User: The target is a Pseudomonas response regulator.

Target sequence: MHAYSGSTAAPSIMIVEDEDLLRELLTEAFSEMGVAVSAVATADDGLTAFEKNTAFDLLVTDVRTPGRMNGWDLAKAVYDQRPNVPIIITSGYSAEQHNNELPPSACFVQKPWSLESLCELAKTLLHGS

Starting minibinder sequence: MPRLSAAERAARRASYRRRFLRLRELLRQYLQRNPGDHANERYIEQIYRQVQGRLERLRRAIQ

Predicted structure:
């Protein structure tokens, strides 16, 4: 097992959000922080990018996206292989029930989020990494 | 802060204008697909407010 070698490159965030408006809003907000952003519409695409070794230091994923996987499934897949990558899981305006435990690296934020609060949380998690 | 050339100021304004128009169009499409109702009215209002705030900042940056 090789220890992960940290880079001095700018931190990066992967965003999984199927709503175009919200994806644009998040991408703009995080980019203004000086963070590299990779944004995809579905958890399936997020998993594909992760499996192709797209590096990111923080995952921000909606619970519900089109396709086979939801954000919960993606978060578990990322945790299983990269337990030190923090994860923010967001859910929509309806209450969502989930029987699975959150991975230890994950925290939950209910929409609508305050962009300011979400950015501050992201900064905190990126520094903790 | 260094003084920007006339071409650099024009390019910056054009960039802000494109971002403004894109965000405004995305908001219009979002509201069309997501009419407010009892279950989601507060959520839609919060999204609307945050987008309007960003549109206003972009509008001012175009000046």
């Amino acid at each position: 097992m090789h220890a992960y070698s940290g880079s001095t490159a700018a931190p990066s965030i992967m965003i999984v959000e199927d709503e175009d408006l919200l994806r644009e809003l998040l991408t703009e907000a995080f980019s203004e922080m000086g963070v590299a952003v990779s944004a995809v519409a579905t958890a399936d695409d997020g998993l594909t990018a992760f499996e192709k070794n797209t590096a990111f230091d923080l995952l921000v994923t909606d619970v519900r996206t089109p396709g086979r996987m939801n954000g919960w499934d993606l978060a578990k897949a990322v945790y299983d292989q990269r337990p030190n990558v923090p994860i923010i899981i967001t859910s929509g305006y309806s209450a969502e029930q989930h029987n699975n435990e959150l991975p230890p690296s994950a925290c939950f934020v209910q929409k609508p989020w305050s962009l300011e609060s979400l950015c501050e949380l992201a900064k905190t998690l990126l520094h903790g990494s | 802060m260094p003084r920007l050339s006339a071409a650099e100021r024009a390019a910056r304004r054009a960039s802000y204008r494109r971002r403004f128009l894109r965000l405004r169009e995305l908001l219009r499409q979002y509201l069309q697909r997501n009419p407010g109702d009892h279950a989601n009215e507060r959520y839609i209002e919060q999204i609307y407010r945050q987008v309007q705030g960003r549109l206003e900042r972009l509008r001012r940056a175009i000046q």

Expert: All structures and binding effects discussed here are computed predictions, not measurements.

User: The first round mutates the binder's valine 51 to asparagine. Val51, in helix 2, packs against the target's Leu21 and Leu25. What is the net effect on binding?

Expert: A large predicted loss, so the starting design remains the parent. The variant has no reliable docked position, probably because a polar amide is poorly suited to sitting against leucines.

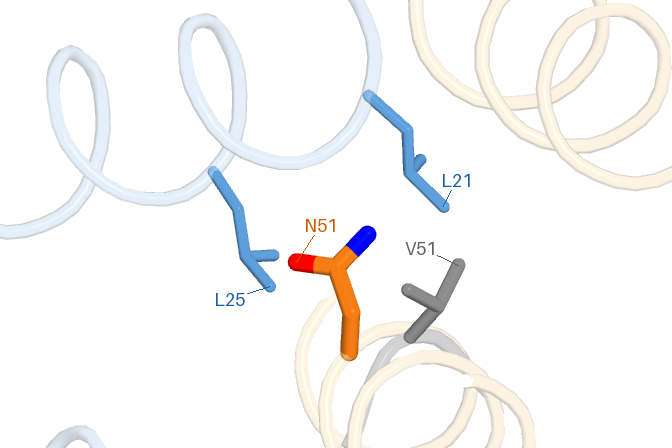
Valine 51 to asparagine, overlaid on the parent's pose by target Leu21 and Leu25, with the old side chain gray, the new orange and target residues blue. Only one of the repeated predictions is pictured each time, with dashes for its possible hydrogen bonds; the discussion ignores those that don't recur across predictions.

User: In helix 1, Arg19 forms a salt bridge with target Glu28, and Leu27 touches target Leu21. Does mutating arginine 19 to asparagine and leucine 27 to serine make the binder less effective?

Expert: Yes, far less effective in the prediction, with no dependable pose. A charge pair and a hydrophobic contact are removed together, so neither can be singled out.

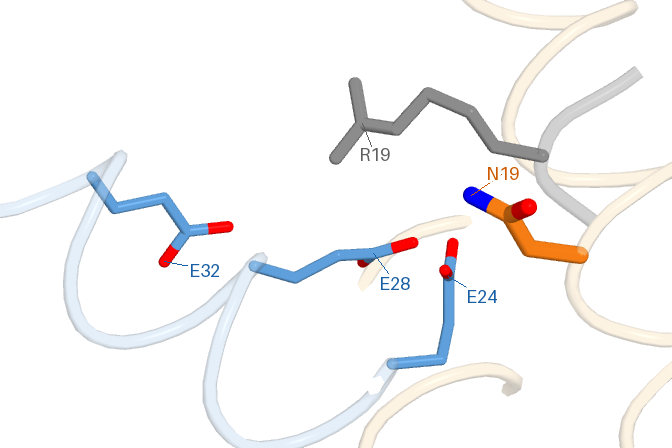
Arginine 19 to asparagine, overlaid on the parent's pose, with target Glu24, Glu28 and Glu32.

User: Leu23, also in helix 1, rests on target Glu24. Is the leucine 23 to proline variant a weaker or stronger partner?

Expert: Much weaker, the prediction suggests, and its placement is uncertain. Proline lacks the backbone NH that a helix needs, so it likely distorts this stretch of the binding surface.

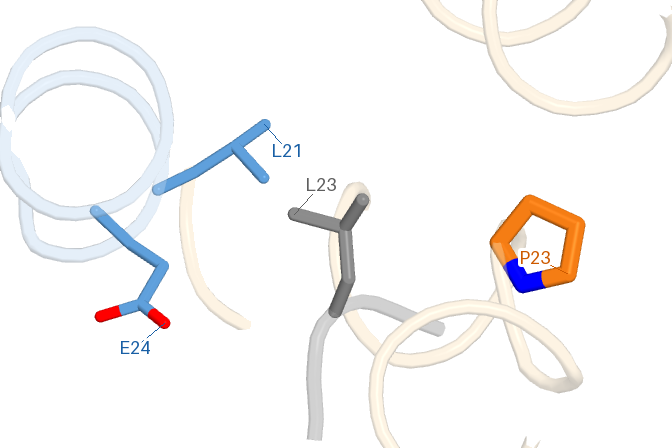
Leucine 23 to proline, overlaid on the parent's pose, with target Leu21 and Glu24.

User: Gln50, in helix 2, hydrogen-bonds to the backbone of target Trp113 and Leu115. Quick check on glutamine 50 to tyrosine: gain, loss, or wash?

Expert: A predicted loss. Tyr50 packs on target Leu25, Ala29 and Leu115 and hydrogen-bonds to Glu32. Other binder residues pick up contacts, though Val51 loses target Leu25. The new packing apparently cannot replace glutamine's backbone hydrogen bonds.

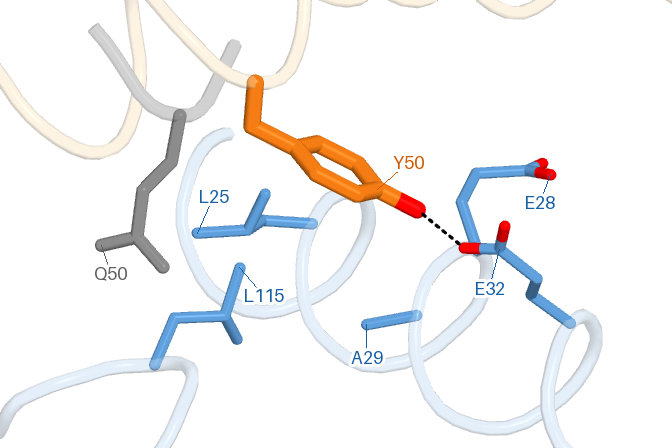
Glutamine 50 to tyrosine, with the parent overlaid on the new pose, by target Leu25, Ala29, Glu32 and Leu115.

User: The binder's loop residue Asn34 only grazes target Glu19. Is binding preserved with asparagine 34 to arginine plus glutamine 50 to tryptophan?

Expert: No, it is predicted to fall. Arg34 forms a salt bridge with target Glu19, Trp50 lies against target Leu25 and Leu115, and Ile47 reaches target Leu21. Losing the backbone hydrogen bonds again is a plausible cause, though neither mutation is isolated.

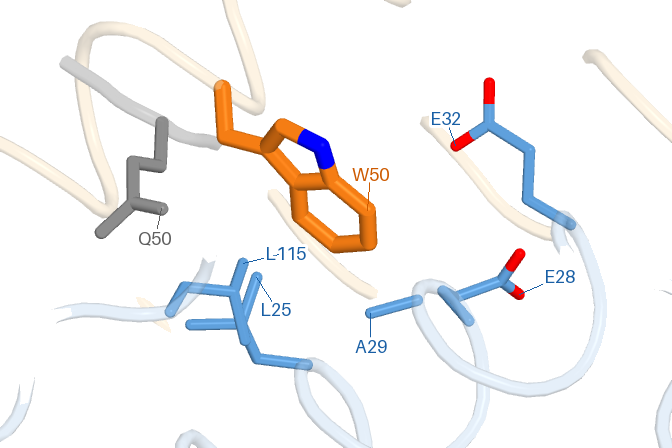
Glutamine 50 to tryptophan, with the parent overlaid on the new pose, near target Leu25 and Leu115.

User: True or false: leucine 27 to isoleucine, at the contact with target Leu21, would boost affinity.

Expert: False; predicted affinity goes down. Ile27 hardly reaches that leucine. Isoleucine is just as hydrophobic but branches closer to the backbone, so shape seems to matter here.

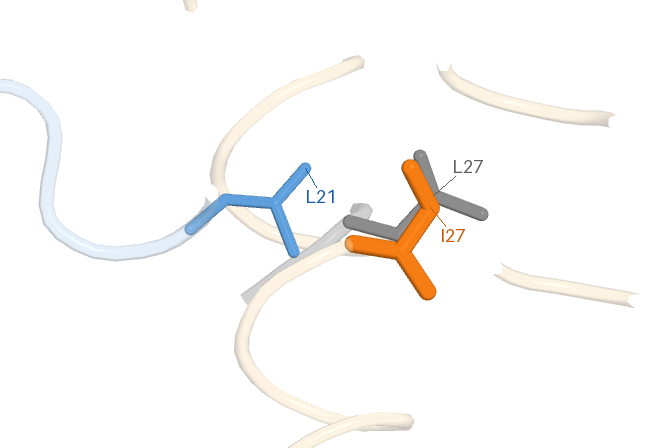
Leucine 27 to isoleucine, beside target Leu21.

User: Tyr43, in helix 2, lies against Lys111 and Pro112 in a target loop. What is the net effect of tyrosine 43 to leucine?

Expert: A net loss in predicted binding. Leu43 touches the same residues, while the binder's Leu27 slips off target Leu21. A flat ring may cover the proline and the lysine's carbon chain better than leucine does.

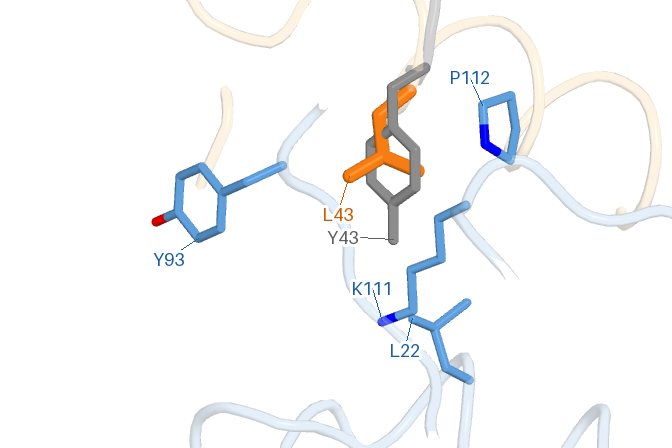
Tyrosine 43 to leucine, with target Leu22, Tyr93, Lys111 and Pro112.

User: The binder's Gln32, in helix 1, makes no lasting contact with the target. Does glutamine 32 to arginine make it less effective?

Expert: No, it is predicted to be more effective, and this variant becomes the parent. Arg32 makes no lasting contact either, so contacts don't explain the gain. Extra positive charge might suit this acidic target surface at a distance.

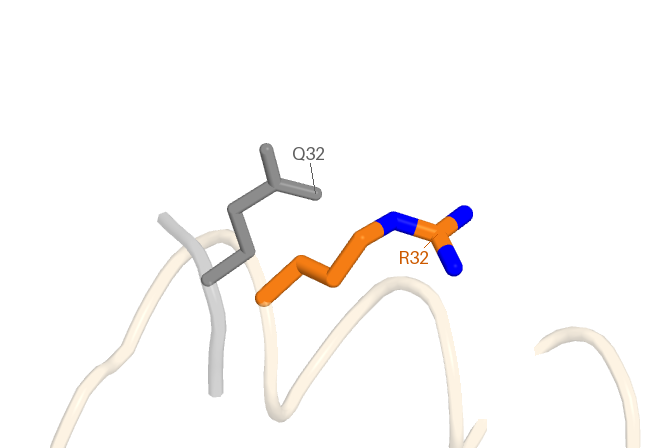
Glutamine 32 to arginine, with no target residue close enough to draw.

User: Arg54, in helix 2, packs on target Leu25, Glu28 and Ala29 and forms a salt bridge with Glu32. Is the arginine 54 to glutamate variant a weaker or stronger partner?

Expert: Far weaker, by the prediction, with no convincing pose. The mutation puts a negative charge beside the target's glutamates, which probably repel it.

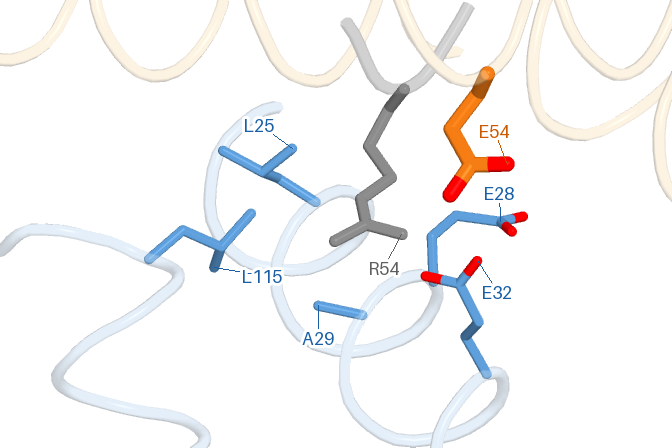
Arginine 54 to glutamate, overlaid on the parent's pose, with target Leu25, Glu28, Ala29 and Glu32.

User: Val51 sits on target Leu21 and Leu25, and Leu58, further along helix 2, on target Glu28. Valine 51 to alanine with leucine 58 to phenylalanine: gain, loss, or wash?

Expert: A large predicted loss, and the binder finds no settled position. Alanine may leave a gap against the leucines, or phenylalanine may crowd its neighbors; this round cannot separate the two.

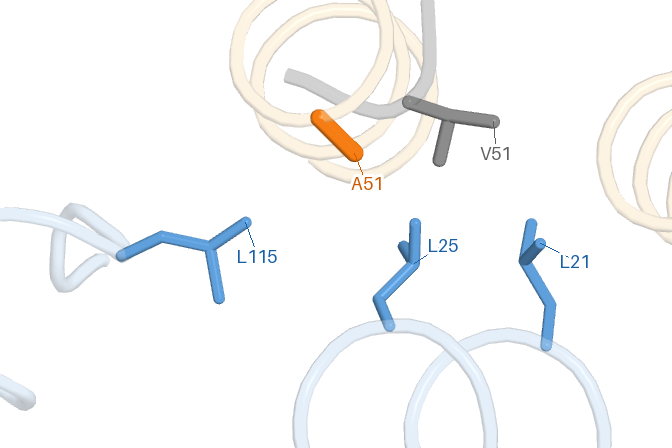
Valine 51 to alanine, with target Leu21, Leu25 and Leu115.

User: Leu26, in helix 1, nestles against target Asp20, Leu21 and Glu24. Is binding preserved with leucine 26 to tyrosine?

Expert: No, predicted binding drops sharply, and no trustworthy pose emerges. The larger ring probably cannot fit where leucine lies against the target's helix.

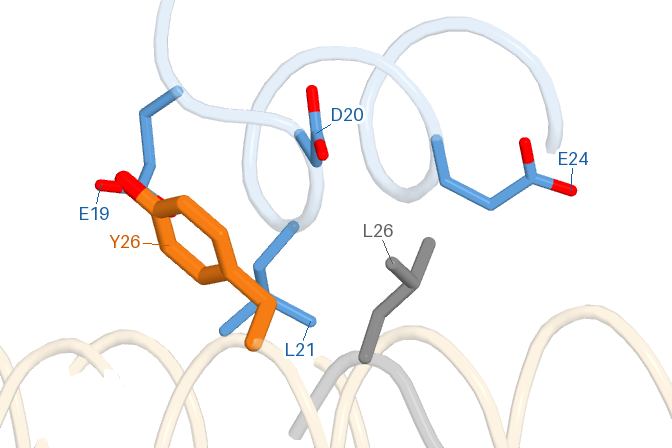
Leucine 26 to tyrosine, overlaid on the parent's pose, with target Glu19, Asp20, Leu21 and Glu24.

User: In this parent, Gln50 packs on target Leu115 as well as making its backbone hydrogen bonds. True or false: glutamine 50 to leucine would boost affinity.

Expert: False; computed affinity declines. Leu50 packs on target Trp113 and Leu115, but its side chain cannot hydrogen-bond. Since a similarly sized residue loses ground just as tyrosine does, the amide looks like the important feature.

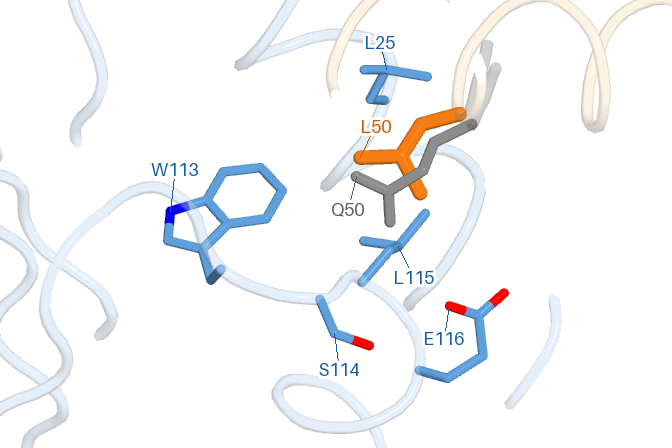
Glutamine 50 to leucine, with target Leu25, Trp113, Ser114 and Leu115.

User: Arg19 both packs and pairs its charge with target Glu28. What is the net effect of arginine 19 to histidine?

Expert: A predicted net loss. His19 hydrogen-bonds to target Glu24 and Glu28, and Arg54 now forms a salt bridge with the latter. However, Arg22 stops packing on target Glu24, Leu27 leaves target Leu21, and Gln50 loses its bond to target Leu115. Shorter and mostly neutral, histidine seems a poor substitute for arginine.

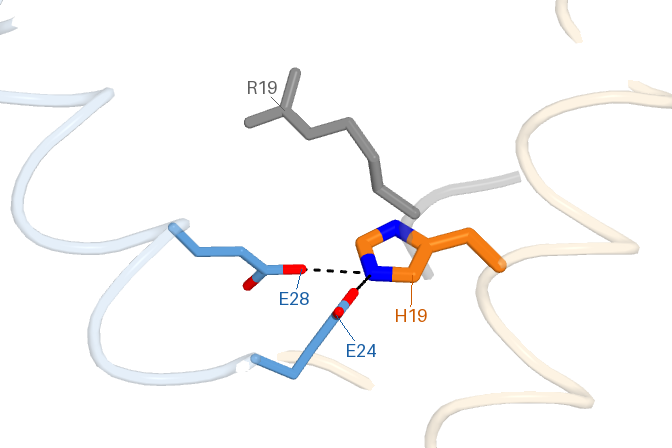
Arginine 19 to histidine, with target Glu24 and Glu28.

User: Leu26 contacts target Asp20, Leu21 and Glu24, and Tyr43 contacts target Lys111 and Pro112. Does leucine 26 to tyrosine with tyrosine 43 to phenylalanine make the binder less effective?

Expert: Yes, much less effective in the model, without a reliable pose. Tyr26 alone does the same, so this says little about Phe43.

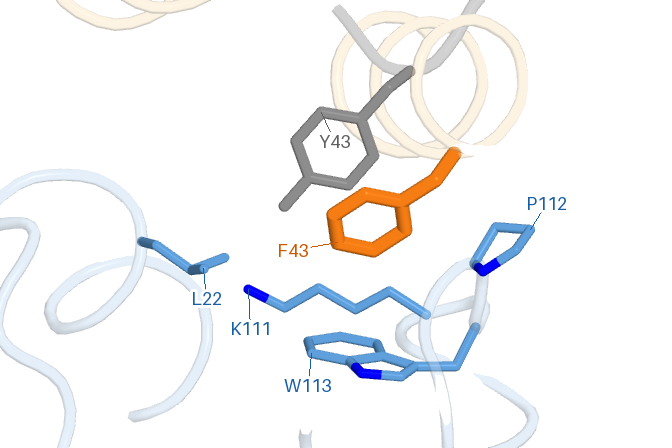
Tyrosine 43 to phenylalanine, with target Leu22, Lys111, Pro112 and Trp113.

User: This round pairs tyrosine 43 to phenylalanine, at that same target loop, with arginine 54 to methionine, at the salt bridge to target Glu32. Weaker or stronger partner?

Expert: Stronger, the prediction indicates, and both mutations pass into the new parent. Phe43 keeps the contacts with target Lys111 and Pro112. Met54 gives up the salt bridge but packs on target Leu25, Glu28, Ala29 and Glu32. Neither mutation can take sole credit, but position 54 evidently can do without a positive charge, perhaps because a long, flexible chain covers this partly hydrophobic patch well.

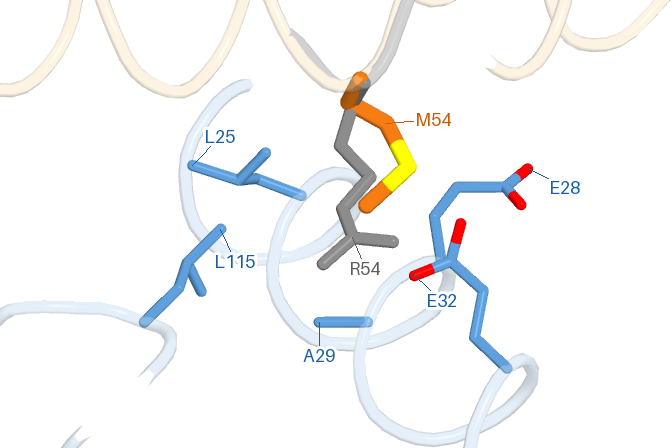
Arginine 54 to methionine, with target Leu25, Glu28, Ala29, Glu32 and Leu115.

User: In the new parent, Leu26 still lies on target Asp20, Leu21 and Glu24. Leucine 26 to tyrosine here: gain, loss, or wash?

Expert: A large predicted loss, again with uncertain docking. The changes in helix 2 apparently make no room for the ring.

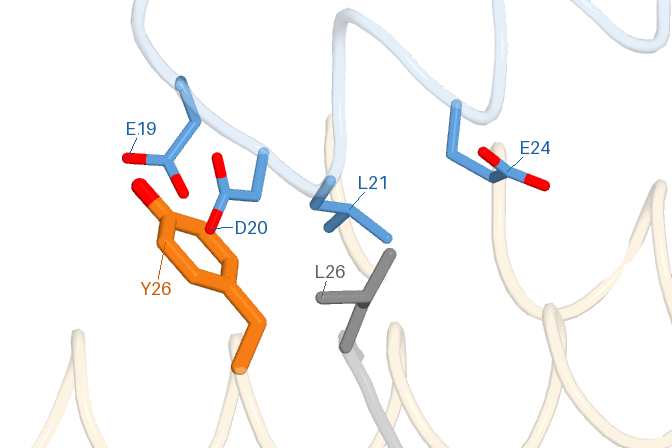
Leucine 26 to tyrosine, overlaid on the parent's pose, near target Asp20, Leu21 and Glu24.

User: Arg60, in helix 2, has no persistent target contact. Is binding preserved when arginine 60 to alanine accompanies leucine 26 to tyrosine?

Expert: No, it is greatly reduced in the prediction. The binder shifts, leaving Tyr26 on target Leu21 alone and Ala60 out of contact. Ile47 gains target Leu25, but Arg22 stops packing on target Glu24, and Gln46 loses target Pro112 and its hydrogen bond to the Trp113 backbone. This fits the ring pushing the binder out of place.

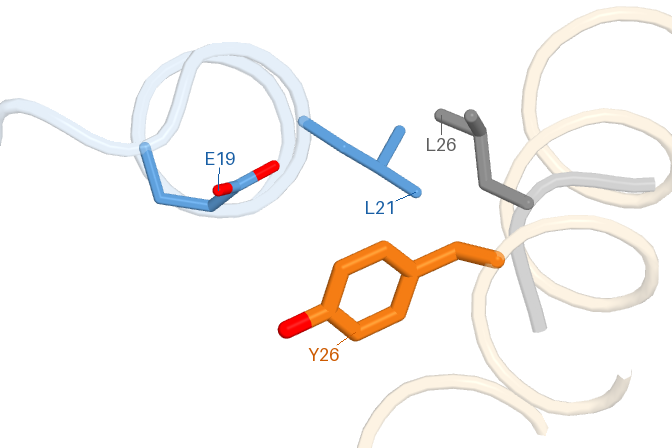
Leucine 26 to tyrosine, with the parent overlaid on the new pose, by target Glu19 and Leu21.

User: Gln50 keeps its backbone hydrogen bonds and packs on target Ser114 and Leu115. Arg57, in helix 2, forms a salt bridge with target Glu32. True or false: glutamine 50 to leucine with arginine 57 to histidine would boost affinity.

Expert: False; predicted affinity falls steeply, and no credible pose remains. Leu50 alone costs less in an earlier parent, so losing the salt bridge may add to the damage, though His57 is never tried alone.

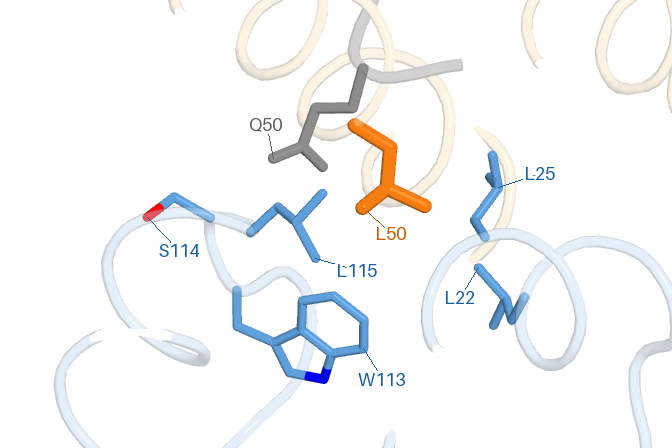
Glutamine 50 to leucine, with target Leu25, Trp113, Ser114 and Leu115.

User: Which design is best overall, and what does this target want from a binder?

Expert: The best carries glutamine 32 to arginine, tyrosine 43 to phenylalanine and arginine 54 to methionine. It is predicted to bind far better than the start, with a confidently modelled interface.

Final sequence: MPRLSAAERAARRASYRRRFLRLRELLRQYLRRNPGDHANERFIEQIYRQVQGMLERLRRAIQ

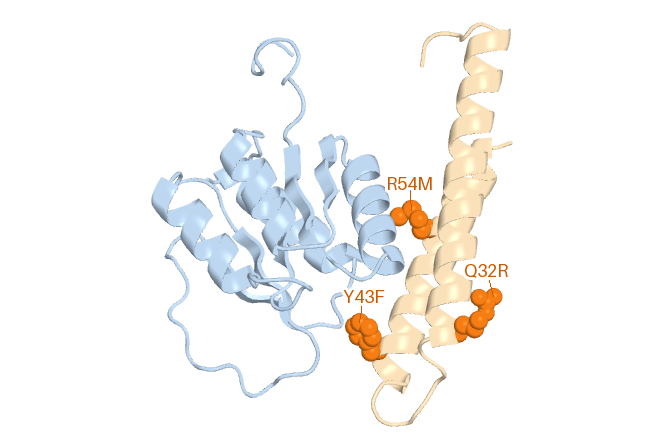
The final complex, with the target pale blue, the binder pale orange and side chains that differ from the start as orange spheres.

The predictions favor a snug hydrophobic center, with the binder's Leu26, Leu27, Tyr30, Ile47 and Val51 covering target Leu21, Leu22 and Leu25, and Met54 alongside. Around it they favor arginines facing glutamates: binder Arg19, Arg22, Arg33 and Arg57 pair with target Glu28, Glu24, Glu19 and Glu32, respectively. Against the target's Lys111 to Leu115 stretch, they favor an aromatic ring at binder position 43 and glutamines at 46 and 50 that hydrogen-bond to the backbone. Several of these contacts, including those of Arg22, Tyr30, Arg33, Gln46 and Ile47, are never tested by mutation.

The changes to avoid in the binder, by these predictions, are proline at 23, tyrosine at 26, a polar side chain at 51 and a negative charge at 54. Smaller penalties come from histidine at 19, isoleucine at 27, leucine at 43, and trading Gln50's hydrogen bonds for extra packing.